Design review: a helical minibinder against a TetR-type protein

Target, an HTH tetR-type domain-containing protein: MKPSQAQKSEDKRNLILESGFNLVLRKGFVGVGLQEILKNCNVPKGSFYHHFESKEAFGCVLLEHYISDYEQRLEKLWSNDHSAQDKILSYFDAWIYDEQIQCGWAETCLIVKLAAEVSDLSEDMRLIMDTGTKWLVTKIAHLIEQGVQEGSVYIQAQAPDVAQVIYQMWLGAALLSKLQKDKTPLKQAMQATKFMLNRKS

Starting design, an 84-residue minibinder: MDLLEFLEEFFKIRREAKKKAKSEEDFKRLIKEGFKKIALQFMKDNGFSEEEIEKIMKEIESGDFKDYKVLSEILDIFDELLRQ

Predicted starting complex, target first:
């Protein structure tokens, strides 16, 4: 076996995915051309179809890669002994601004960018996004439950329902922040999140 | 196994299948085998009846694991049964 050839192919695939991610964030899925993706990552013209059967297949892989990266970022963010409330708030702090990438996760959210555009165009992409958002809400709900058990979170409704509403609010806040070119909606969502997690009586 | 663990194991199964699979048919087979295992464990851990388990496992066995459709259908069934 020649691991260097397999590694070179995987490296090209990752370059195409990174180029595509950045372009899709700016232009949406329909607006991005395959030639533009390849030019932006300096990969030969014919290489796309060696890695991806179609643009839709690329879209599906892009979304899966996004979810996988997101899972890894959350694991890193939450691998500590902080309270569940601190973990939840630090996650939404990252939506506003993350020093490591010098922008906010709201700004790079593919759900905000793509959900409305592609849900009627690609059932496969829709299902990947739906699964990813269900996973994220479930993970937030699990952390809320941990917070209730340890005494750092207080809620008056079921944890899955609270998690769902918080996530919906942050998606709306991300959209409005983009429209207004202003982080005020995200800061308002943070204040509301703190209120919703501290419903003591 | 709770719902979060189930979803994360599914993502892991897909990632491992992408690495190991030698063909599209091999990819689908690896995902189906992994999905059957975690779905069975999930249902046992969450109090599904033997009848429910048998019915759901038949649906999984007939599924085409090329995409997320079977997962989505099974998740809808899980949501319905767990909300009762």
């Amino acid at each position: 076996m020649k691991p260097s050839q397999a590694q070179k192919s995987e490296d090209k695939r990752n370059l195409i995915l990174e180029s595509g991610f950045n372009l899709v964030l700016r232009k949406g899925f329909v607006g991005v051309g395959l030639q533009e993706i390849l030019k932006n990552c300096n990969v030969p013209k014919g290489s796309f179809y060696h890695h991806f059967e179609s643009k839709e297949a690329f879209g599906c892989v892009l979304l899966e890669h996004y979810i996988s990266d997101y899972e890894q970022r959350l694991e890193k963010l939450w691998s500590n002994d902080h309270s569940a409330q601190d973990k939840i708030l630090s996650y939404f702090d990252a939506w506003i601004y993350d020093e490591q990438i010098q922008c906010g996760w709201a700004e790079t959210c593919l759900i905000v960018k793509l959900a409305a555009e592609v849900s009627d165009l690609s059932e496969d992409m829709r299902l990947i996004m739906d699964t990813g958002t269900k996973w994220l809400v479930t993970k937030i709900a699990h952390l809320i439950e941990q917070g209730v058990q340890e005494g750092s979170v207080y809620i008056q409704a079921q944890a899955p329902d609270v998690a769902q509403v918080i996530y919906q609010m942050w998606l709306g806040a991300a959209l409005l922040s983009k429209l207004q070119k202003d982080k005020t909606p995200l800061k308002q969502a943070m204040q509301a999140t703190k209120f919703m997690l501290n419903r003591k009586s | 196994m709770d719902l979060l663990e189930f979803l994360e194991e599914f993502f892991k199964i897909r990632r491992e299948a992408k690495k190991k699979a030698k063909s599209e048919e091999d990819f689908k087979r690896l995902i189906k085998e992994g999905f059957k295992k975690i779905a069975l464990q999930f249902m046992k851990d969450n109090g599904f009846s033997e009848e429910e388990i048998e019915k759901i496992m038949k649906e999984i066995e007939s599924g085409d694991f090329k995409d997320y459709k079977v997962l989505s259908e099974i998740l809808d069934i899980f949501d319905e049964l767990l909300r009762q």

The site was a helical surface of the target, with an uncharged centre formed by I67, L127, I128, T131, W135 and T138, and charged residues around it, including R13, E64, E71, D124 and K139. All structures and binding outcomes here were computational estimates, and none was measured.

The starting binder engaged this surface through helices 1 and 4. On helix 1, L3, L4, L7 and F11 supplied nonpolar packing, while E8, R14, R15 and K18 formed salt bridges. Helix 4 added packing from Y68 and L71. Each variant was made from, and compared with, the incumbent, meaning the best design so far.

1. With E8D, the binder was predicted to bind the target far less avidly. In helix 1, E8 had rested against target W135, hydrogen-bonded to it and formed a salt bridge with target K139, while lying near the like charge of target E71. Aspartate kept the charge on a side chain one methylene shorter. The variant had no reliable bound model, so its contacts could not explain the loss. The starting design remained the incumbent.

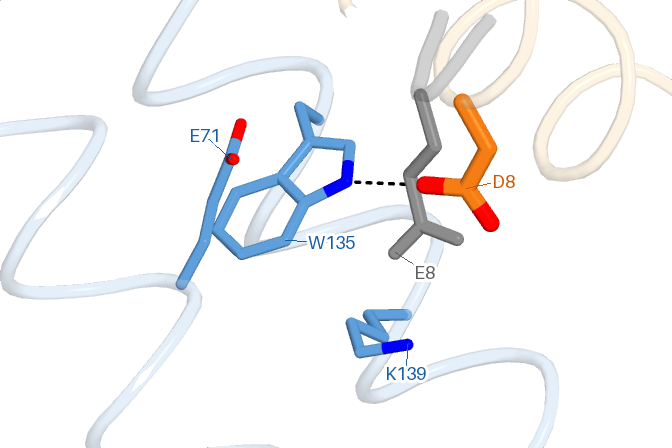
Binder mutation E8D beside target E71, W135 and K139, with the old side chain in gray, the new one in orange and target residues in blue. Here and below, any dashes link polar atoms that lie close in one sampled model; the text goes by what most predictions agree on, which may be fewer bonds.

2. The flag on L7I, K18R and L71E was a predicted affinity loss. In helix 1, I7 still lay against target W135, and R18 kept the salt bridge to target E64 while adding packing on V61. In helix 4, E71 gave up the leucine's contact with target T131. Helix 1 gained some packing elsewhere, but binder F11 lost target W135, binder L3 lost target T138, and binder R15 lost target E71. Trading a packing leucine for a charge was a plausible cost, though no mutation was isolated. None was kept.

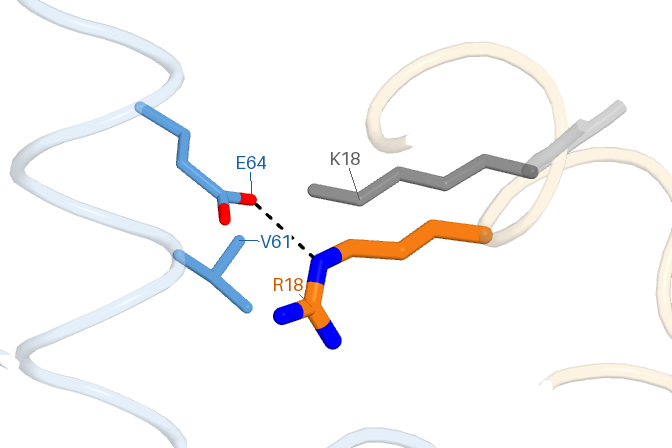
Binder mutation K18R with target V61 and E64.

3. When the binder took on L4E, F11M and D67R, its modelled engagement with the target was severely impaired. Binder L4 had packed against target T138, K139 and H142, and the F11 ring against target I67, T131 and W135. In helix 4, D67 had sat near target D124, so arginine might have turned repulsion into attraction. The variant could not be placed with confidence, suggesting that disturbing the helix 1 packing outweighed any such benefit. The incumbent stood.

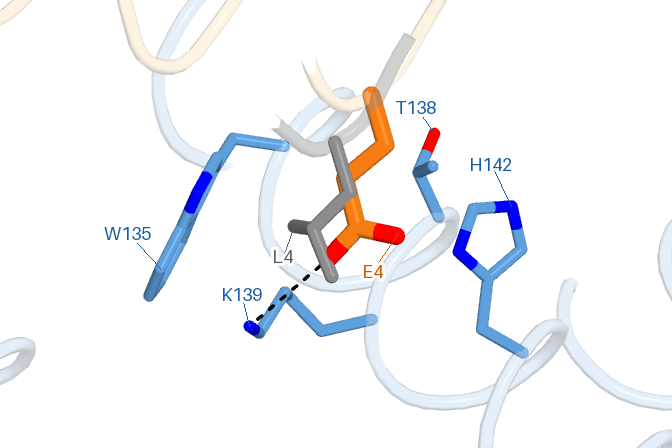
Binder mutation L4E with target W135, T138, K139 and H142.

4. Affinity for the target after L4Q was computed to be greatly reduced. No dependable pose emerged, and here a single mutation was responsible. Glutamine is close to leucine in size but ends in a polar amide. The patch formed by target T138, K139 and H142 probably favored a nonpolar partner for its methyl group, aliphatic stem and ring. L4 was retained.

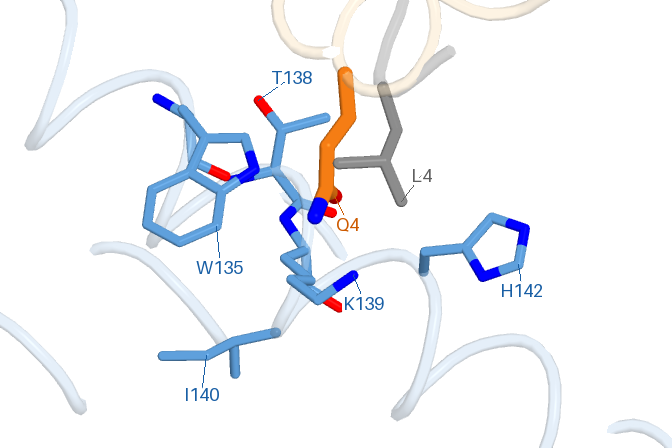
Binder mutation L4Q, laid onto the incumbent's pose, with target W135, T138, K139 and H142.

5. The variant carrying L3T, L4S and Y68W had lower predicted affinity than the incumbent. At the start of helix 1, T3 no longer held target T138 and S4 only grazed it. In helix 4, W68 covered the same target residues as tyrosine had (E64, L127, I128 and T131), but without the hydrogen bond to E64. Binder E8 also lost its hydrogen bond to target W135, while binder K66 gained a salt bridge to target D124. The small polar replacements for the leucines may have accounted for the decline, but their effect could not be separated from that of Y68W. The variant was dropped.

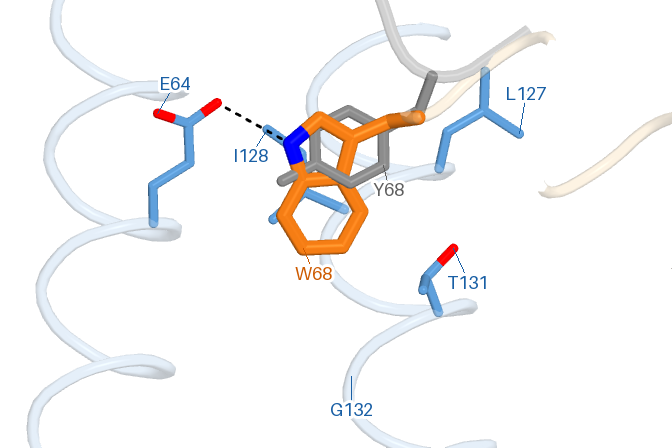
Binder mutation Y68W with target E64, L127, I128 and T131.

6. With E8N, R14K and K18F, the binder was expected to bind much less avidly. These helix 1 mutations removed the charge that paired binder E8 with target K139 and altered both partners of target E64: R14 became a shorter cation, and K18 an uncharged ring. Weakened charge pairing was a reasonable inference, although there was no trustworthy complex in which to check it. The incumbent was unchanged.

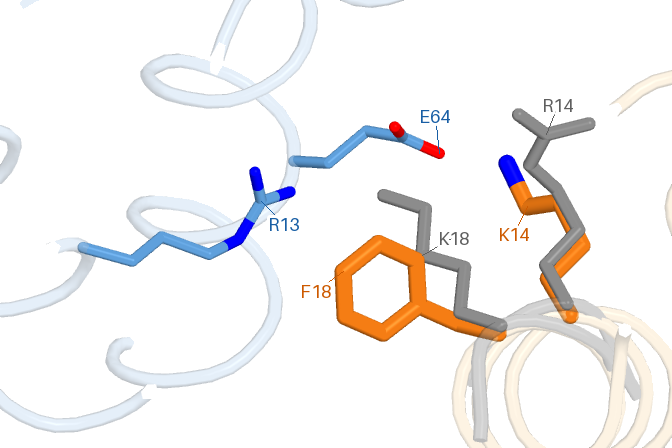
Binder mutations K18F and R14K, laid onto the incumbent's pose, with target R13 and E64.

7. R14Q was flagged for a large predicted affinity loss. Binder R14 had formed a salt bridge with target E64, and glutamine can offer hydrogen bonds but neither the charge nor the reach of arginine. This mutation alone left the binder without a credible docking position, which suggested that the pair helped to locate helix 1. R14 stayed.

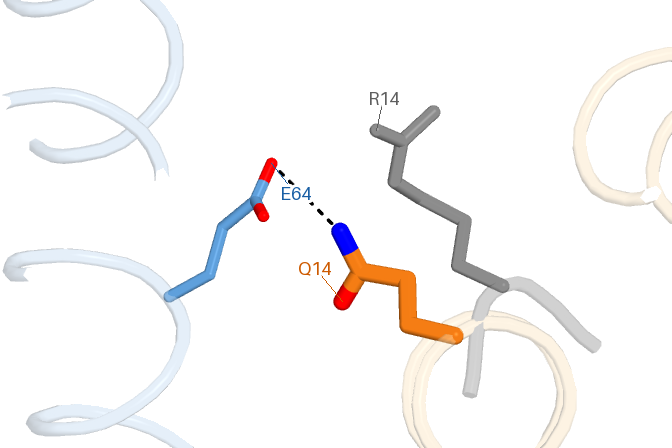
Binder mutation R14Q with target E64.

8. Once the binder took on L7V, R14N and R15Y, its predicted engagement was sharply impaired. Valine shortened the side chain that had leaned on target W135, and the other mutations removed the helix 1 charges paired with target E64 and E71. The binding mode was unresolved. Given variant 7, losing R14 may have been enough, so little could be concluded about L7V or R15Y. All were discarded.

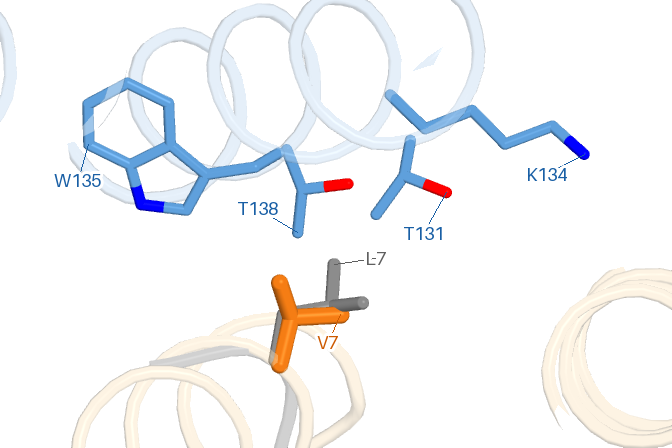
Binder mutation L7V, laid onto the incumbent's pose, with target T131, K134, W135 and T138.

9. Modelled affinity after L4D, R15T and D67Y was reduced. Binder D4 kept only target H142 from the leucine's patch, and T15 merely brushed target S68 and Q72 instead of pairing with E71. On helix 4, Y67 packed against target E64 and hydrogen-bonded to it. The binder shifted, bringing its F11 and R14 to target E71 and taking F11 off target I67. The new contacts apparently did not repay those surrendered, and the starting design remained the incumbent.

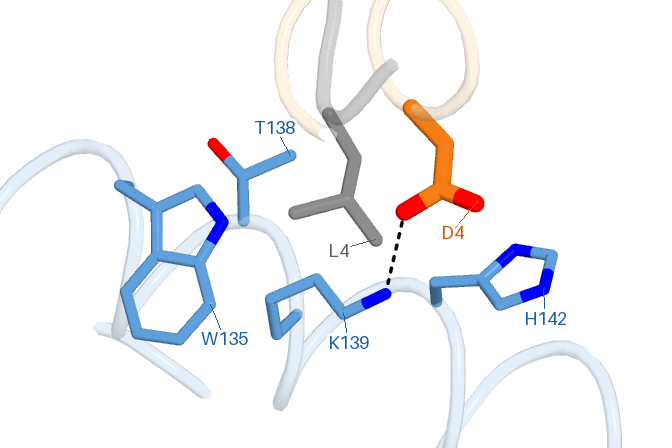
Binder mutation L4D with target W135, T138, K139 and H142.

10. The flag on E9L, R15K and L81K was a predicted affinity gain. Binder K15 preserved the arginine's salt bridge with target E71 and added a hydrogen bond to target S68, so the shorter cation may have fitted this polar edge better. Binder positions 9, in helix 1, and 81, in helix 4, made no persistent target contact before or after. They could still have acted through the binder's own fold, so R15K could not take sole credit. All three mutations were carried into the new incumbent.

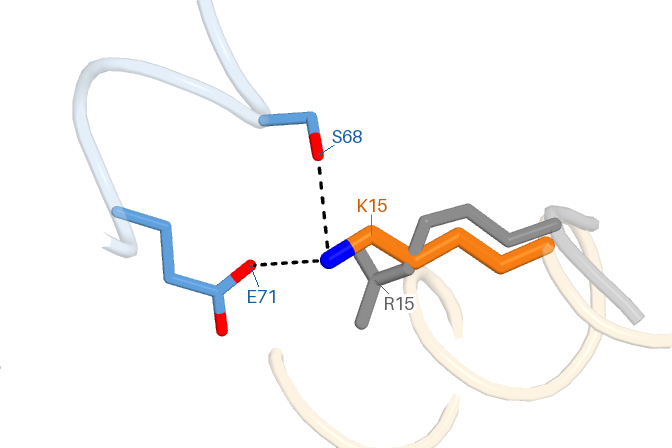
Binder mutation R15K with target S68 and E71.

11. The variant adding E8D to this incumbent had increased predicted affinity. Binder D8 kept the hydrogen bond to target W135 and the salt bridge to target K139. It no longer packed against W135, but it also left the vicinity of target E71, possibly easing repulsion. Binder K66, in a loop, gained a salt bridge to target D124. Against that, binder K15 lost its bonds to target S68 and E71, and binder K18 left target E64 and lay near the like charge of target R13. The same mutation had fared very badly in variant 1, so its effect depended on the surrounding sequence in a way the contacts did not explain. E8D was carried forward.

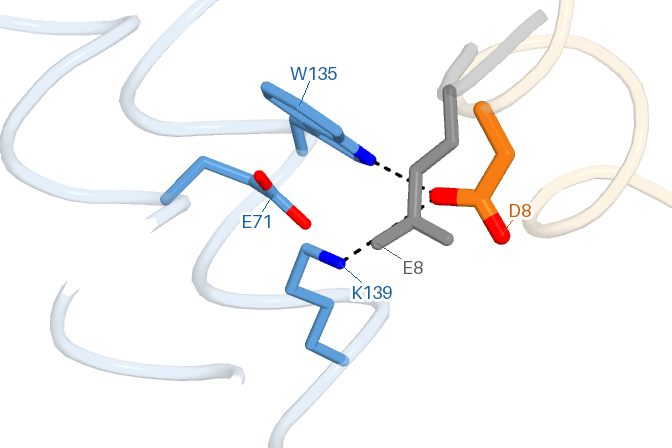
Binder mutation E8D with target E71, W135 and K139.

12. With L71M, the binder was predicted to hold the target far less tightly. Methionine in helix 4 still packed against target T131, as leucine had. Elsewhere, binder K66 lost its bridge to target D124, and binder E24 and D67 approached the like charges of target E53 and D124, although binder Y68 gained a hydrogen bond to target E64. The longer, more flexible side chain may have seated the helix less favorably, but the local contact did not explain so large a loss. L71 was kept.

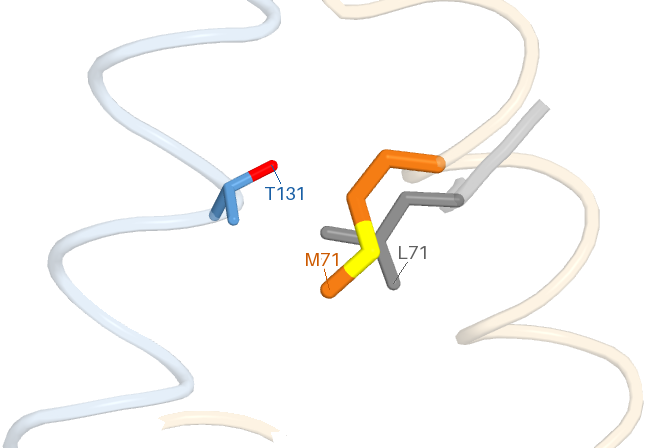
Binder mutation L71M with target T131.

13. F11L drew a flag for a steep loss of computed affinity. The phenylalanine in helix 1 had spanned target I67, T131 and W135 at the centre of the site, and with leucine no convincing complex was obtained. Nonpolar character alone seemed insufficient: this surface probably needed the breadth of a flat aromatic ring. The incumbent stood.

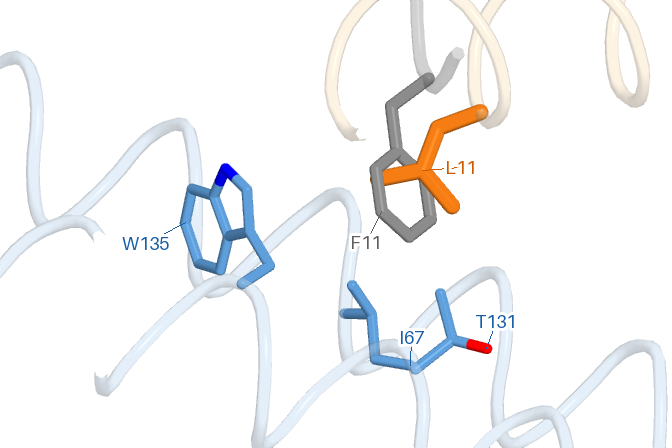
Binder mutation F11L with target I67, T131 and W135.

14. When the binder took on L4Y, L7R and K69W, its engagement was predicted to be heavily impaired. In helix 1, a bulky ring replaced the leucine against target T138, K139 and H142, and a cation replaced the leucine against target W135, near the target's K134. In helix 4, K69 had only skimmed target L127. Crowding and charge repulsion were both plausible, but the pose was too uncertain to tell, and no mutation was isolated. None was kept.

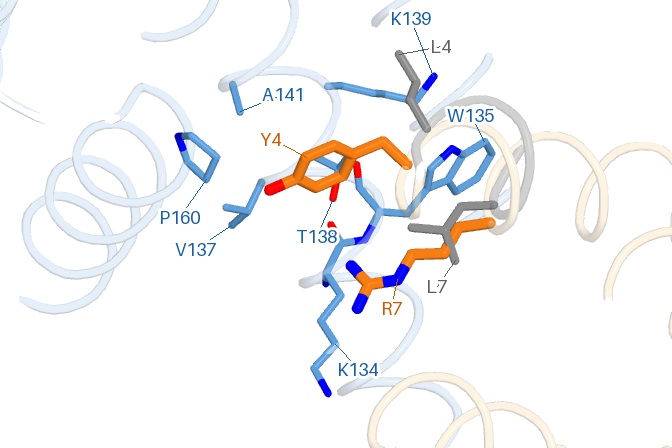
Binder mutations L4Y and L7R, laid onto the incumbent's pose, with target K134, W135, T138 and K139.

15. Expected affinity after S72Q was greatly reduced. In helix 4, serine had scarcely reached target L127, whereas glutamine packed against it and hydrogen-bonded to target T131. Binder D2 also gained a hydrogen bond to target H142. However, the salt bridges from binder D8 to target K139 and from binder K66 to target D124 disappeared, and the acidic pairings seen in variant 12 returned. The local gain seemed to come at the expense of charge matching across the interface, and S72 was retained.

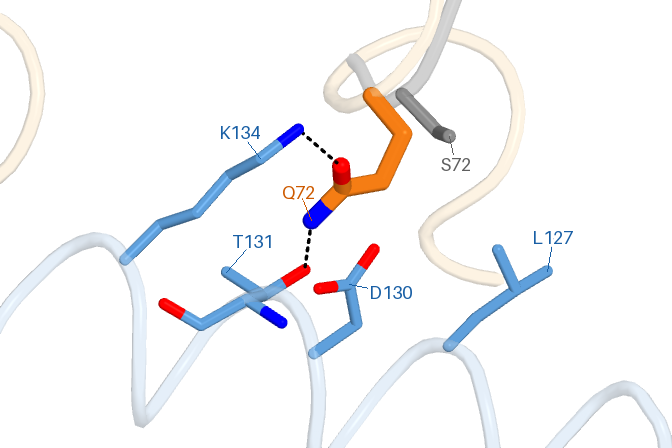
Binder mutation S72Q with target L127, D130, T131 and K134.

The best design overall was variant 11, which carried E8D, E9L, R15K and L81K. It had a confidently modelled interface and was predicted to bind far better than the starting design.

Final sequence: MDLLEFLDLFFKIRKEAKKKAKSEEDFKRLIKEGFKKIALQFMKDNGFSEEEIEKIMKEIESGDFKDYKVLSEILDIFDEKLRQ

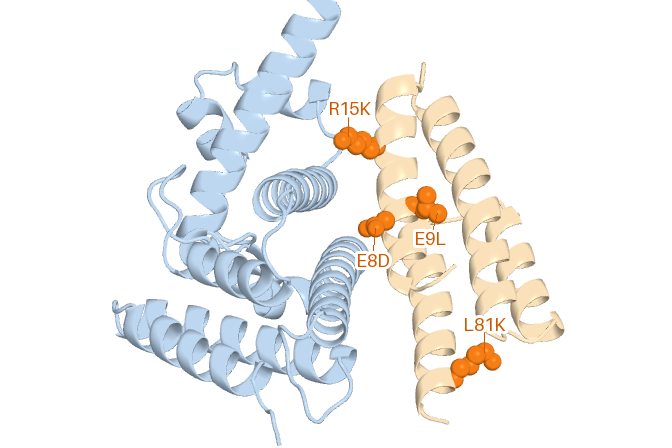
The final complex, with the target in pale blue, the binder in pale orange and the side chains that differ from the start as orange spheres.

For this target, the predictions favored a closely fitted nonpolar centre. On binder helix 1, that meant an aromatic F11 against target I67, T131 and W135, and leucine at position 4 against target T138, K139 and H142. Binder L3, L7 and F10 supported these by packing on target T138, W135 and T131, respectively. On helix 4, the favored arrangement had Y68 across target L127, I128 and T131, leucine at position 71 against target T131, and a small serine at position 72.

Around that centre, the predictions favored complementary charges: binder R14 with target E64, an acid at binder position 8 with target K139 and W135, and binder K66 with target D124, although K66 itself was never mutated. Aspartate was preferred at position 8 only once E9L, R15K and L81K were present. The predictions argued against polar residues at binder position 4, shrinking F11, neutralizing R14 and lengthening the side chains at positions 71 or 72, where local contacts survived or grew while acidic binder residues drew near target E53 and D124.